# A helical minibinder for a DUF4240 domain-containing protein

## Sequences and site

The target is a DUF4240 domain-containing protein from a Planctomycetota bacterium, and the binder is a 69-residue minibinder.

Target sequence: MTEQEFWKLIDGSRKKGNGDLDEQSEQLRQALSKLTSAELVAFDHALTRLQFQAYTWELWGAAYLINGGCSDDGFDYFTNWLIAQGEQVYREALKSPDSLVTVAQPDDEHEFEELSYLAHELYEEQNDDDIPESGLRRPGSPAGDDWDFDDDNEMSQRYPKLWAKFSDA

Starting binder sequence: SASGLSDDDLEFIESWAETAADRLASGTIDEEQVEREADWLEEMFAPELAPEVREEYLEALEELLEARQ

The predicted pose of the binder on its target:
Amino acid sequence: MTEQEFWKLIDGSRKKGNGDLDEQSEQLRQALSKLTSAELVAFDHALTRLQFQAYTWELWGAAYLINGGCSDDGFDYFTNWLIAQGEQVYREALKSPDSLVTVAQPDDEHEFEELSYLAHELYEEQNDDDIPESGLRRPGSPAGDDWDFDDDNEMSQRYPKLWAKFSDA
Amino acid sequence: SASGLSDDDLEFIESWAETAADRLASGTIDEEQVEREADWLEEMFAPELAPEVREEYLEALEELLEARQ
């Protein structure tokens, strides 16, 4: 499936979920349950590419600020939450993570672990086997240069809108 | 080249170049960072594909930057 077809599935689930990640997960699972094994593989591989493209220090800093800390697993789940917001939000965040001020809310959960498993679970039900690997590997560290996420000057300069919304919220 | 990179791989590399072009235009990154991102992108693929991945990325980026002029 093309990346455009991937985003159509995400958008359909997001609209039906109406802001509830548990409902979005269920709606996406229902849509994926109608796919062939080859289509499930293509969905998971597209998801993997998008997850790897988001593997950046700049996005991780935003996740750290939004969620009040962010472990390795926490960042993977945040990336899934970001993808679940749809293509426009995803693309704007890659350019400038401060754009997430429009969708992230202080008391919301910005982690969506289930997204990583849906296609795998359905594929395993059909095949008694795991989805084949995509052939891509995640680099050993995120793209870009790191800094101290506890440095208030760096964080407020990099994310002025998120800082205003989340730092004393 | 098409011989080692799938259509999906090429689409991914183009998408990465689009993001890099936007960030260069805004001044968020500079040319030295573009080179480091090319190195980073190469790590995602099999080592024998690394020269092709780098070439596709930098060519796509150059075309996008020219189109913005």
């Amino acid at each position: 499936m093309t990346e455009q077809e991937f985003w159509k599935l995400i958008d359909g689930s997001r609209k039906k979920g109406n802001g509830d990640l548990d409902e979005q997960s269920e709606q996406l699972r229902q849509a994926l349950s109608k796919l062939t094994s080859a289509e499930l593989v293509a969905f998971d591989h597209a998801l993997t590419r998008l997850q790897f493209q988001a593997y950046t220090w700049e996005l991780w800093g935003a996740a750290y600020l939004i969620n009040g800390g962010c472990s390795d697993d926490g960042f993977d789940y945040f990336t899934n939450w970001l993808i679940a917001q749809g293509e426009q939000v995803y693309r704007e965040a890659l350019k400038s993570p401060d754009s997430l001020v429009t969708v992230a809310q202080p008391d919301d959960e910005h982690e969506f672990e289930e997204l990583s498993y849906l296609a795998h679970e359905l594929y395993e039900e059909q095949n008694d086997d795991d989805i084949p690997e995509s052939g891509l590997r995640r680099p050993g560290s995120p793209a870009g240069d790191d800094w101290d996420f506890d440095d208030d000057n760096e964080m407020s300069q990099r994310y002025p809108k998120l800082w205003a919304k989340f730092s004393d919220a | 080249s098409a011989s080692g990179l799938s259509d999906d791989d090429l689409e991914f590399i183009e998408s990465w170049a689009e993001t890099a072009a936007d960030r260069l235009a805004s001044g968020t990154i500079d040319e030295e960072q573009v080179e480091r991102e090319a190195d980073w992108l190469e790590e995602m693929f099999a080592p024998e594909l690394a020269p092709e991945v780098r070439e596709e990325y930098l060519e796509a980026l150059e075309e996008l930057l020219e189109a913005r002029q």

Structures and outcomes alike came from a computational model; they are plausible predictions that no experiment has tested.

The site combines target helices with nearby loops. The helices offer charged residues (Glu3, Arg49, Glu58, Arg91, Lys95) beside Phe52, Gln53 and Leu94. The loops supply Leu136, Arg137, Pro139, Gly140, Ser141, Pro142, Ala143 and Asp145.

In the starting model, binder helix 1 ran along the target's helices: Phe12 lay against Arg49 and Gln53, Trp16 against Gln53 and Ala143, and Arg23 paired with Glu58. Binder helix 2 faced the loops, with Trp40 among Tyr55, Pro139, Pro142 and Ala143, and Met44 against Phe52 and Pro139. Each variant below is compared with the incumbent, the best design at that point.

## Helix 1 along the target's helices

The first variant carried one swap, S15D. With S15D in place, the binder appears to match the incumbent, which therefore stayed unchanged. Ser15 had hydrogen-bonded to the target's Gln53 and Arg91. In the model, Asp15 gave up the Gln53 bonds for a salt bridge with Arg91, but sat near the like-charged Glu3. These gains and losses may roughly cancel.

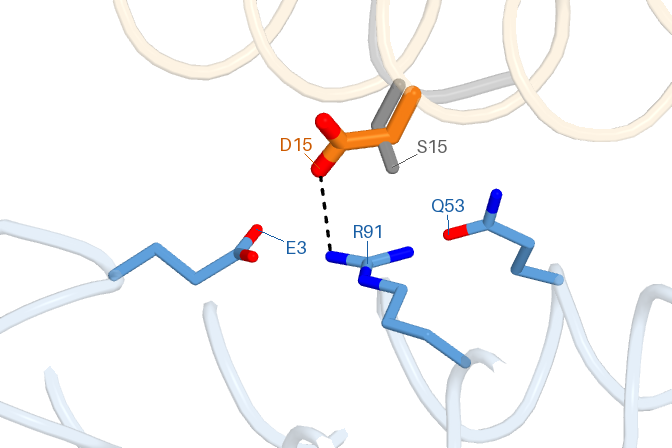
Close-up of S15D with target residues Glu3, Gln53 and Arg91; the old side chain is gray, the new one orange and the target's residues blue. The close-ups each come from a single predicted structure, whose polar contacts are dashed; only those that persist from model to model count as bonds in the text.

Next came R23K with P47D. Note re this pair: it is predicted to leave affinity for the target as is, and the incumbent stood. Arg23 had paired with the target's Glu58 and lain along Lys95; Lys23 only grazed Leu94 and Lys95. At the start of helix 3, Asp47 formed a salt bridge with the target's Arg137, where Pro47 had made only slight contact. The new charge pair may have offset the lost one.

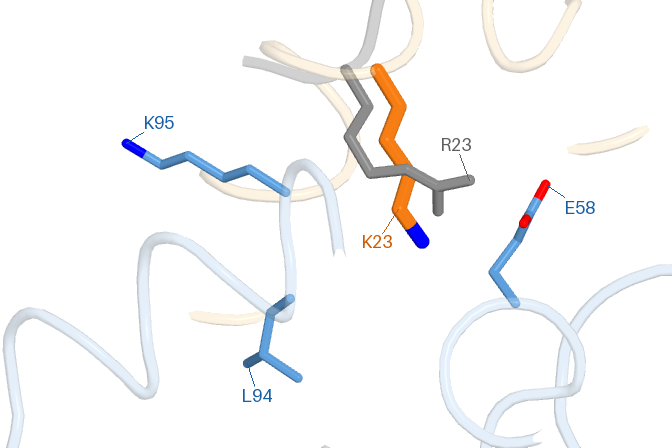
Close-up of R23K with target residues Glu58, Leu94 and Lys95.

F12D was tried alone. Following F12D, predicted binding to the target was greatly reduced, and the swap was dropped. Phe12 had covered the target's Arg49 and Gln53. Asp12 did form a salt bridge with Arg49, but it also faced Glu3, and Arg23 lost its pairing with Glu58. An aromatic surface probably matters more here than one extra charge pair.

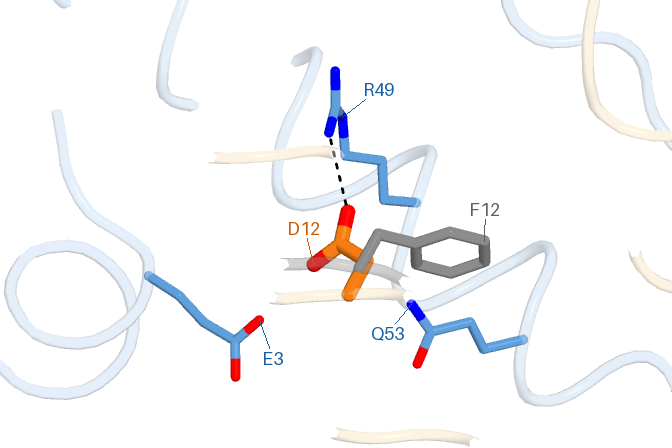
Close-up of F12D with target residues Glu3, Arg49 and Gln53.

## Around Thr19, Arg23 and the loop after helix 1

R23K returned, this time with F45Y. With both swaps in place, the binder appears to match the incumbent, which was kept. Lys23 again lost the salt bridge to the target's Glu58. Tyr45 kept what Phe45 had: contact with the target's Leu136 and a backbone hydrogen bond to Arg137. Keeping an aromatic ring at 45 and a positive charge at 23 may explain the tolerance.

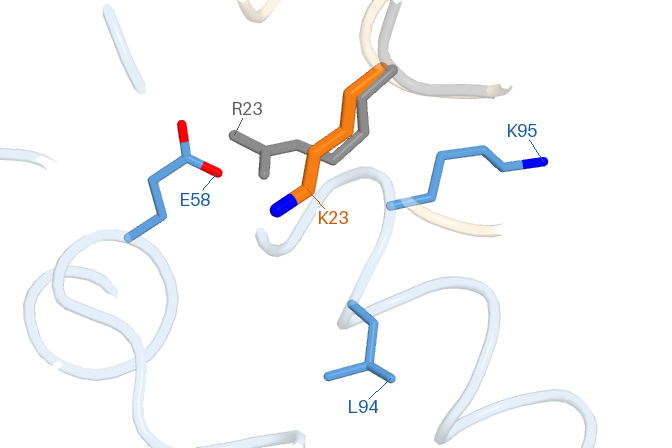
Close-up of R23K, from the variant that also carried F45Y, with target residues Glu58, Leu94 and Lys95.

The next variant paired R23F with T28D. Note re these swaps: together they are predicted to weaken affinity for the target severely, so neither was kept. Arg23 had held Glu58 and Lys95 on the target, while Thr28, in the loop, had just reached Glu58. The model could not settle on a reliable arrangement, so there are no new contacts to interpret. Phe23 cannot pair with Glu58, and Asp28 would bring a like charge towards it; either could have contributed.

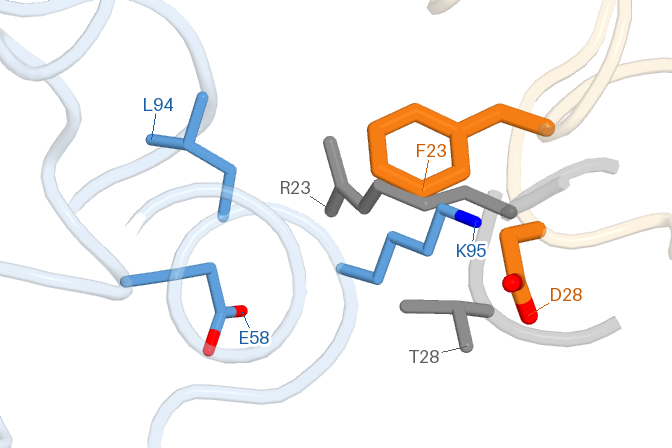
Close-up of R23F and T28D with target residues Glu58, Leu94 and Lys95.

D9N was then combined with T28K. Following D9N and T28K, predicted binding to the target was enhanced, and both swaps were carried forward. Asp9 had formed a salt bridge with the target's Arg49; Asn9 made only light contact with Arg49 and Leu136. Lys28 settled against the target's Ser96, and Arg23 gained a hydrogen bond to the backbone of Lys95. The longer side chain at 28 may have helped, though the pair cannot be separated.

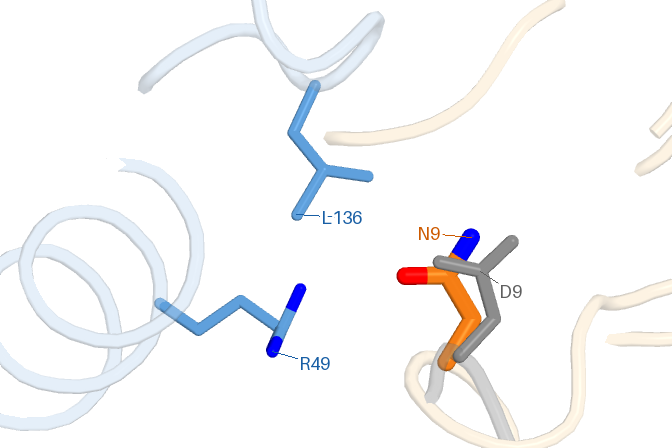
Close-up of D9N with target residues Arg49 and Leu136.

T19Y was a lone swap on this new incumbent. With T19Y in place, the binder appears to underperform the incumbent, so Thr19 stayed. Thr19 had touched the target's Leu94 and Lys95, but Tyr19 kept only Leu94. Nearby, Ser15 lost its side-chain hydrogen bonds to Gln53 and Arg91, and Asp22 lost contact with Lys95. The bulkier ring probably disturbed its neighbours.

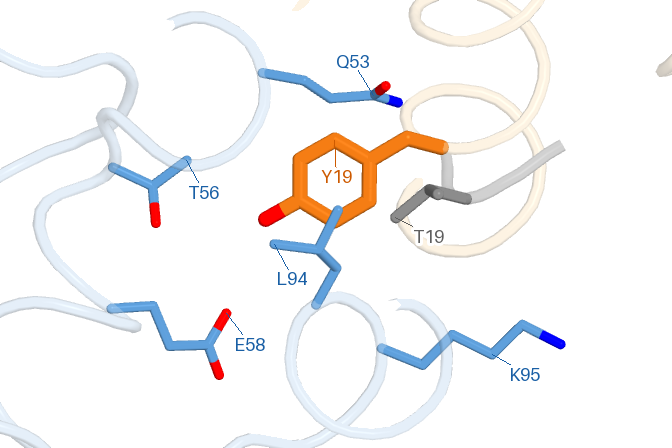
Close-up of T19Y with target residues Gln53, Thr56, Glu58, Leu94 and Lys95.

## Helix 2 and the target's loops

Here E43T joined F45Y. Note re this pair: it is predicted to weaken affinity for the target severely, and the incumbent was retained. Glu43 had rested on the target's Pro139 and hydrogen-bonded to the backbone of Gly140. No dependable complex emerged, so the contacts cannot explain the drop. Thr43 is shorter and uncharged, which may have cost the Gly140 bond, but F45Y cannot be cleared within this pair.

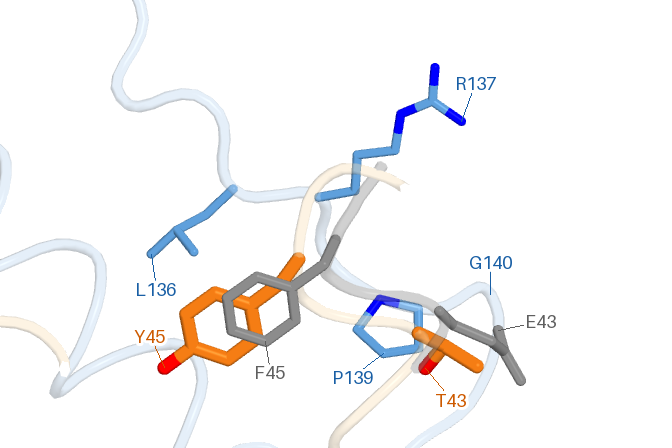
Close-up of E43T and F45Y with target residues Leu136, Arg137, Pro139 and Gly140.

Another variant combined K28P with E43Q. Following K28P and E43Q, predicted binding to the target was greatly reduced, and both were discarded. Pro28 held no stable contact where Lys28 had met the target's Ser96. Gln43 stayed against Pro139 but lost the bond to Gly140. The salt bridges from Asp22 to Lys95 and from Arg23 to Glu58 also disappeared. Proline's short, rigid side chain may be a poor substitute for lysine, but the blame cannot be divided.

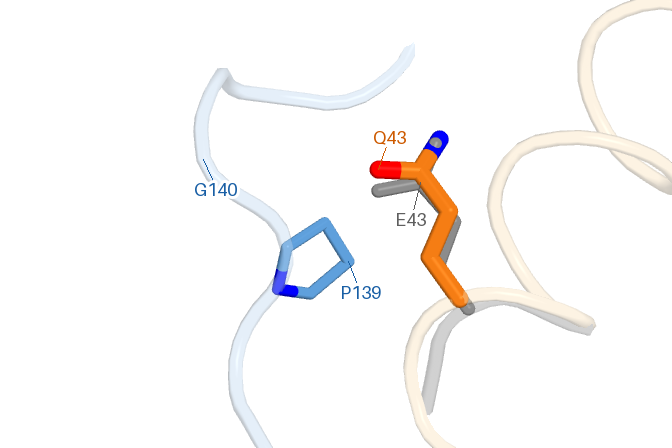
Close-up of E43Q with target residues Pro139 and Gly140.

F12G and R36Q were made together. With both in place, the binder appears to underperform the incumbent by a wide margin, so neither was adopted. Phe12 had covered the target's Arg49 and Gln53, and Arg36 had paired with Asp145. The modelled pose was too uncertain to show what replaced those contacts. Glycine removes the aromatic side chain and glutamine the positive charge, so either loss could matter.

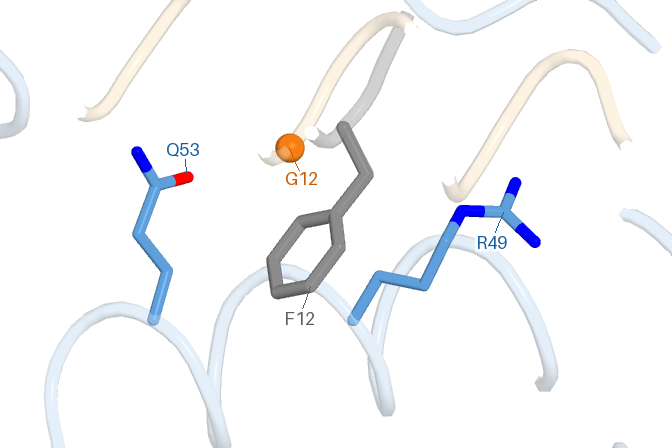
Close-up of F12G, laid onto the earlier design's pose, with target residues Arg49 and Gln53.

## Phe12 and its neighbours

E11F and F12H changed adjacent residues. Note re these swaps: they are predicted to weaken affinity for the target severely, and the incumbent stood. Glu11 had sat near the like-charged Glu3 of the target, so removing its charge might have seemed harmless. Again the model gave no trustworthy placement. His12 is smaller and more polar than phenylalanine, which may suit this spot poorly, but E11F remains an equal suspect.

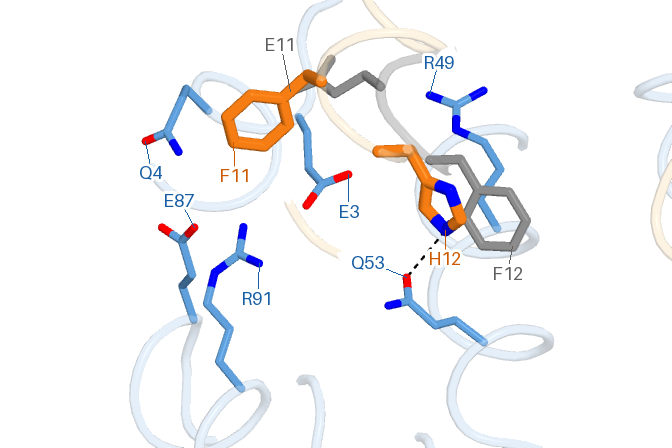
Close-up of E11F and F12H with target residues Glu3, Gln4, Arg49, Gln53, Glu87 and Arg91.

F12L came with M44S. Following F12L and M44S, predicted binding to the target was greatly reduced, and both were rejected. Leu12 moved onto the target's Phe52, Gln53 and Leu136 but left Arg49. Ser44 kept Met44's listed contacts with Phe52, Pro139 and Arg137. Ser15 lost its bond to Arg91, and Thr19 its contact with Leu94. Leucine is greasy but not aromatic, which may be part of the cost; the pair leaves this open.

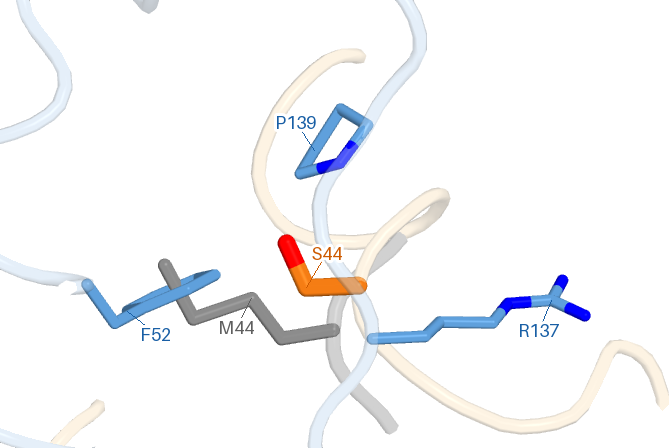
Close-up of M44S, from the variant that also carried F12L, with target residues Phe52, Arg137 and Pro139.

W16Q was then paired with T19V. With both in place, the binder appears to outbind the incumbent, and the two swaps were carried forward. Trp16 had lain against the target's Gln53 and Ala143; Gln16 instead hydrogen-bonded to Gln53. Val19 kept Leu94 but not Lys95, while Trp40 gained Gln53 and lost Pro142. Valine's nonpolar side chain may suit Leu94 better than threonine's, though neither swap can claim the gain.

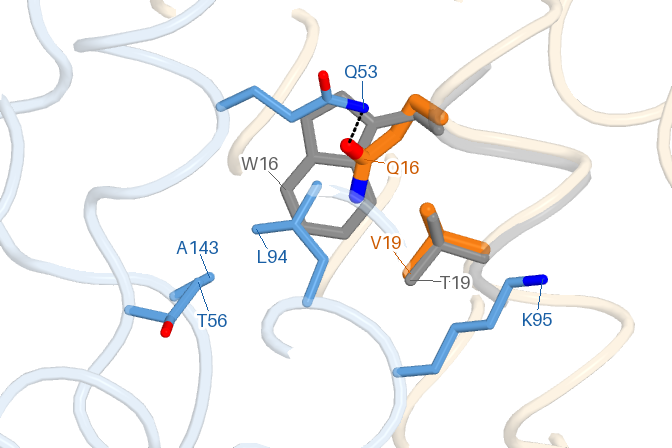
Close-up of W16Q and T19V with target residues Gln53, Thr56, Leu94, Lys95 and Ala143.

The following variant held F12N and R23W. Note re this pair: it is predicted to weaken affinity for the target severely, so Phe12 and Arg23 were kept. They had covered Arg49 and Gln53, and paired with Glu58, respectively. With no reliable pose, the new contacts are unknown. Asn12 is polar and not aromatic, and Trp23 has no charge for Glu58; both changes are plausible causes.

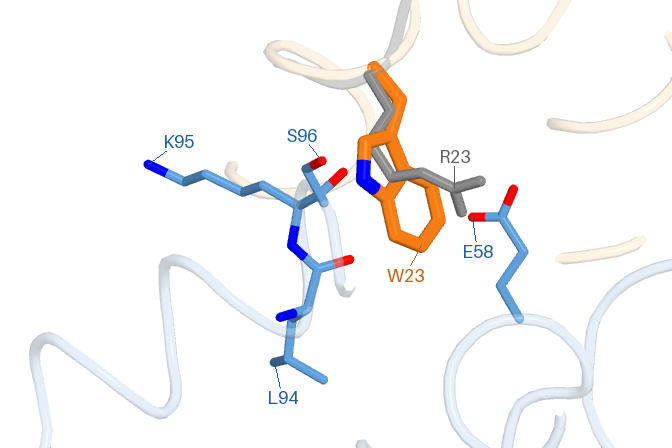
Close-up of R23W, laid onto the earlier design's pose, with target residues Glu58, Leu94, Lys95 and Ser96.

## The middle of both helices

R23H was joined by M44S. Following these swaps, predicted binding to the target was greatly reduced, and the incumbent remained. His23 stayed against the target's Lys95 and bonded to the backbone of Leu94, but lost Glu58. Ser44 bonded to Arg137 but left Phe52 and Pro139. Gln16 lost its bond to Gln53, and Val19 its contact with Leu94. The smaller, polar serine may fill the space beside Phe52 poorly, although R23H could be equally responsible.

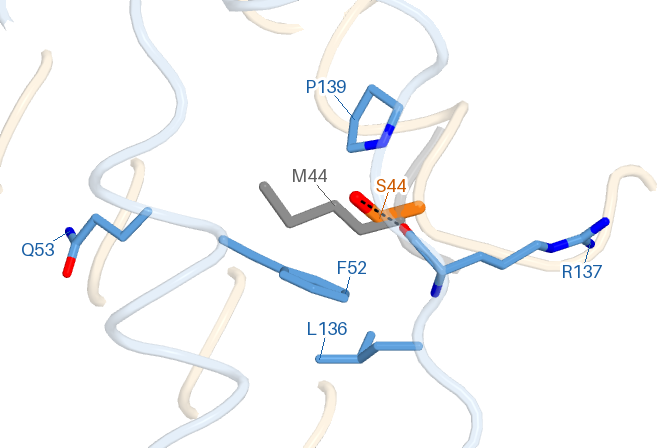
Close-up of M44S, from the variant that also carried R23H, with target residues Phe52, Gln53, Leu136, Arg137 and Pro139.

Q16I was tested alone. With Q16I in place, the binder appears to outbind the incumbent, and Ile16 was carried forward. Gln16 had hydrogen-bonded to the target's Gln53; Ile16 simply rested against it. Around it, Phe12 gained contact with Leu136 and Trp40 with Phe52. A nonpolar side chain of moderate size probably fits better among these greasy neighbours.

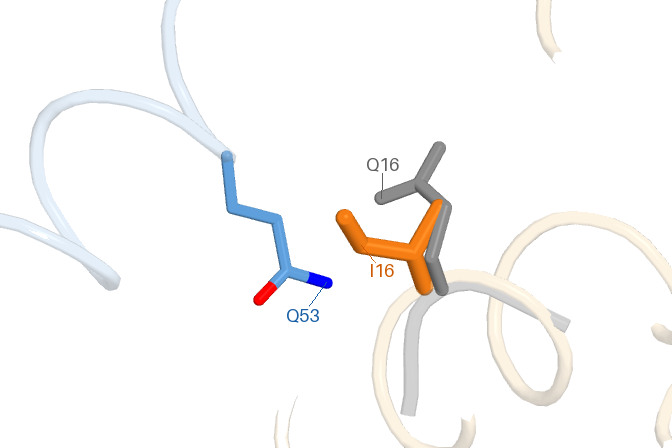
Close-up of Q16I with target residue Gln53.

M44D and P47D were introduced together. Note re this pair: it is predicted to weaken affinity for the target severely, and both were left out. Met44 had lain against the target's Phe52 and Pro139, while Pro47 had only brushed Arg137. The model offered no firm pose, so the contacts are silent. An acid beside Phe52 and Pro139 is a likely problem, especially as P47D was tolerated alongside R23K, but the pair does not prove it.

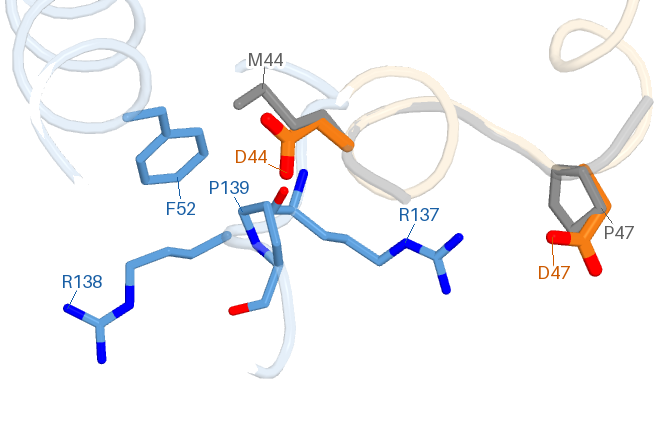
Close-up of M44D and P47D, laid onto the earlier design's pose, with target residues Phe52, Arg137, Arg138 and Pro139.

## The resulting design

The best design was the Q16I variant. It differs from the start by D9N, W16I, T19V and T28K, and is predicted to bind far better than the start.

Final binder sequence: SASGLSDDNLEFIESIAEVAADRLASGKIDEEQVEREADWLEEMFAPELAPEVREEYLEALEELLEARQ

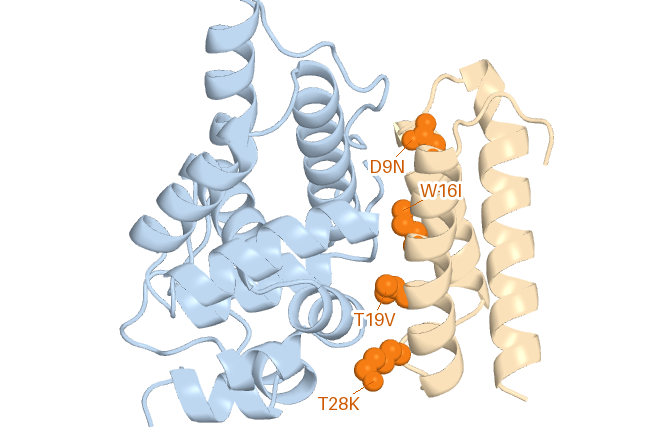
The whole final complex, with the target in pale blue, the binder in pale orange and the side chains that differ from the start as orange spheres.

## What this target wants from a binder

The predictions favor an aromatic residue at binder position 12, against the target's Arg49, Gln53 and Leu136. Asp alone was far worse there, and Gly, His, Leu and Asn all appeared in pairs that fell just as badly. Position 16 favors a medium-sized nonpolar side chain such as isoleucine. Position 19, facing Leu94, seems to suit a small nonpolar one; tyrosine was worse.

Position 23 should stay positively charged, near the target's Glu58. Lysine was tolerated twice, while Phe, Trp and His appeared only in failing pairs. Lysine at 28 belonged to a successful pair, whereas Asp and Pro there did not.

On helix 2, the safest course is to keep Met44 against Phe52 and Pro139, Glu43 near Pro139 and Gly140, and Arg36 opposite Asp145. Their replacements were tested only in pairs that did far worse, so the case for each is suggestive. Trp40 touches much of the site but was never changed.

Positions 15, 45 and 47 look more forgiving: S15D was neutral alone, and F45Y and P47D were each neutral beside R23K, though each also appeared in a failing pair. Above all, the predictions warn against trading the greasy contacts at 12 and 44 for polar or charged ones, even where a new salt bridge looks available.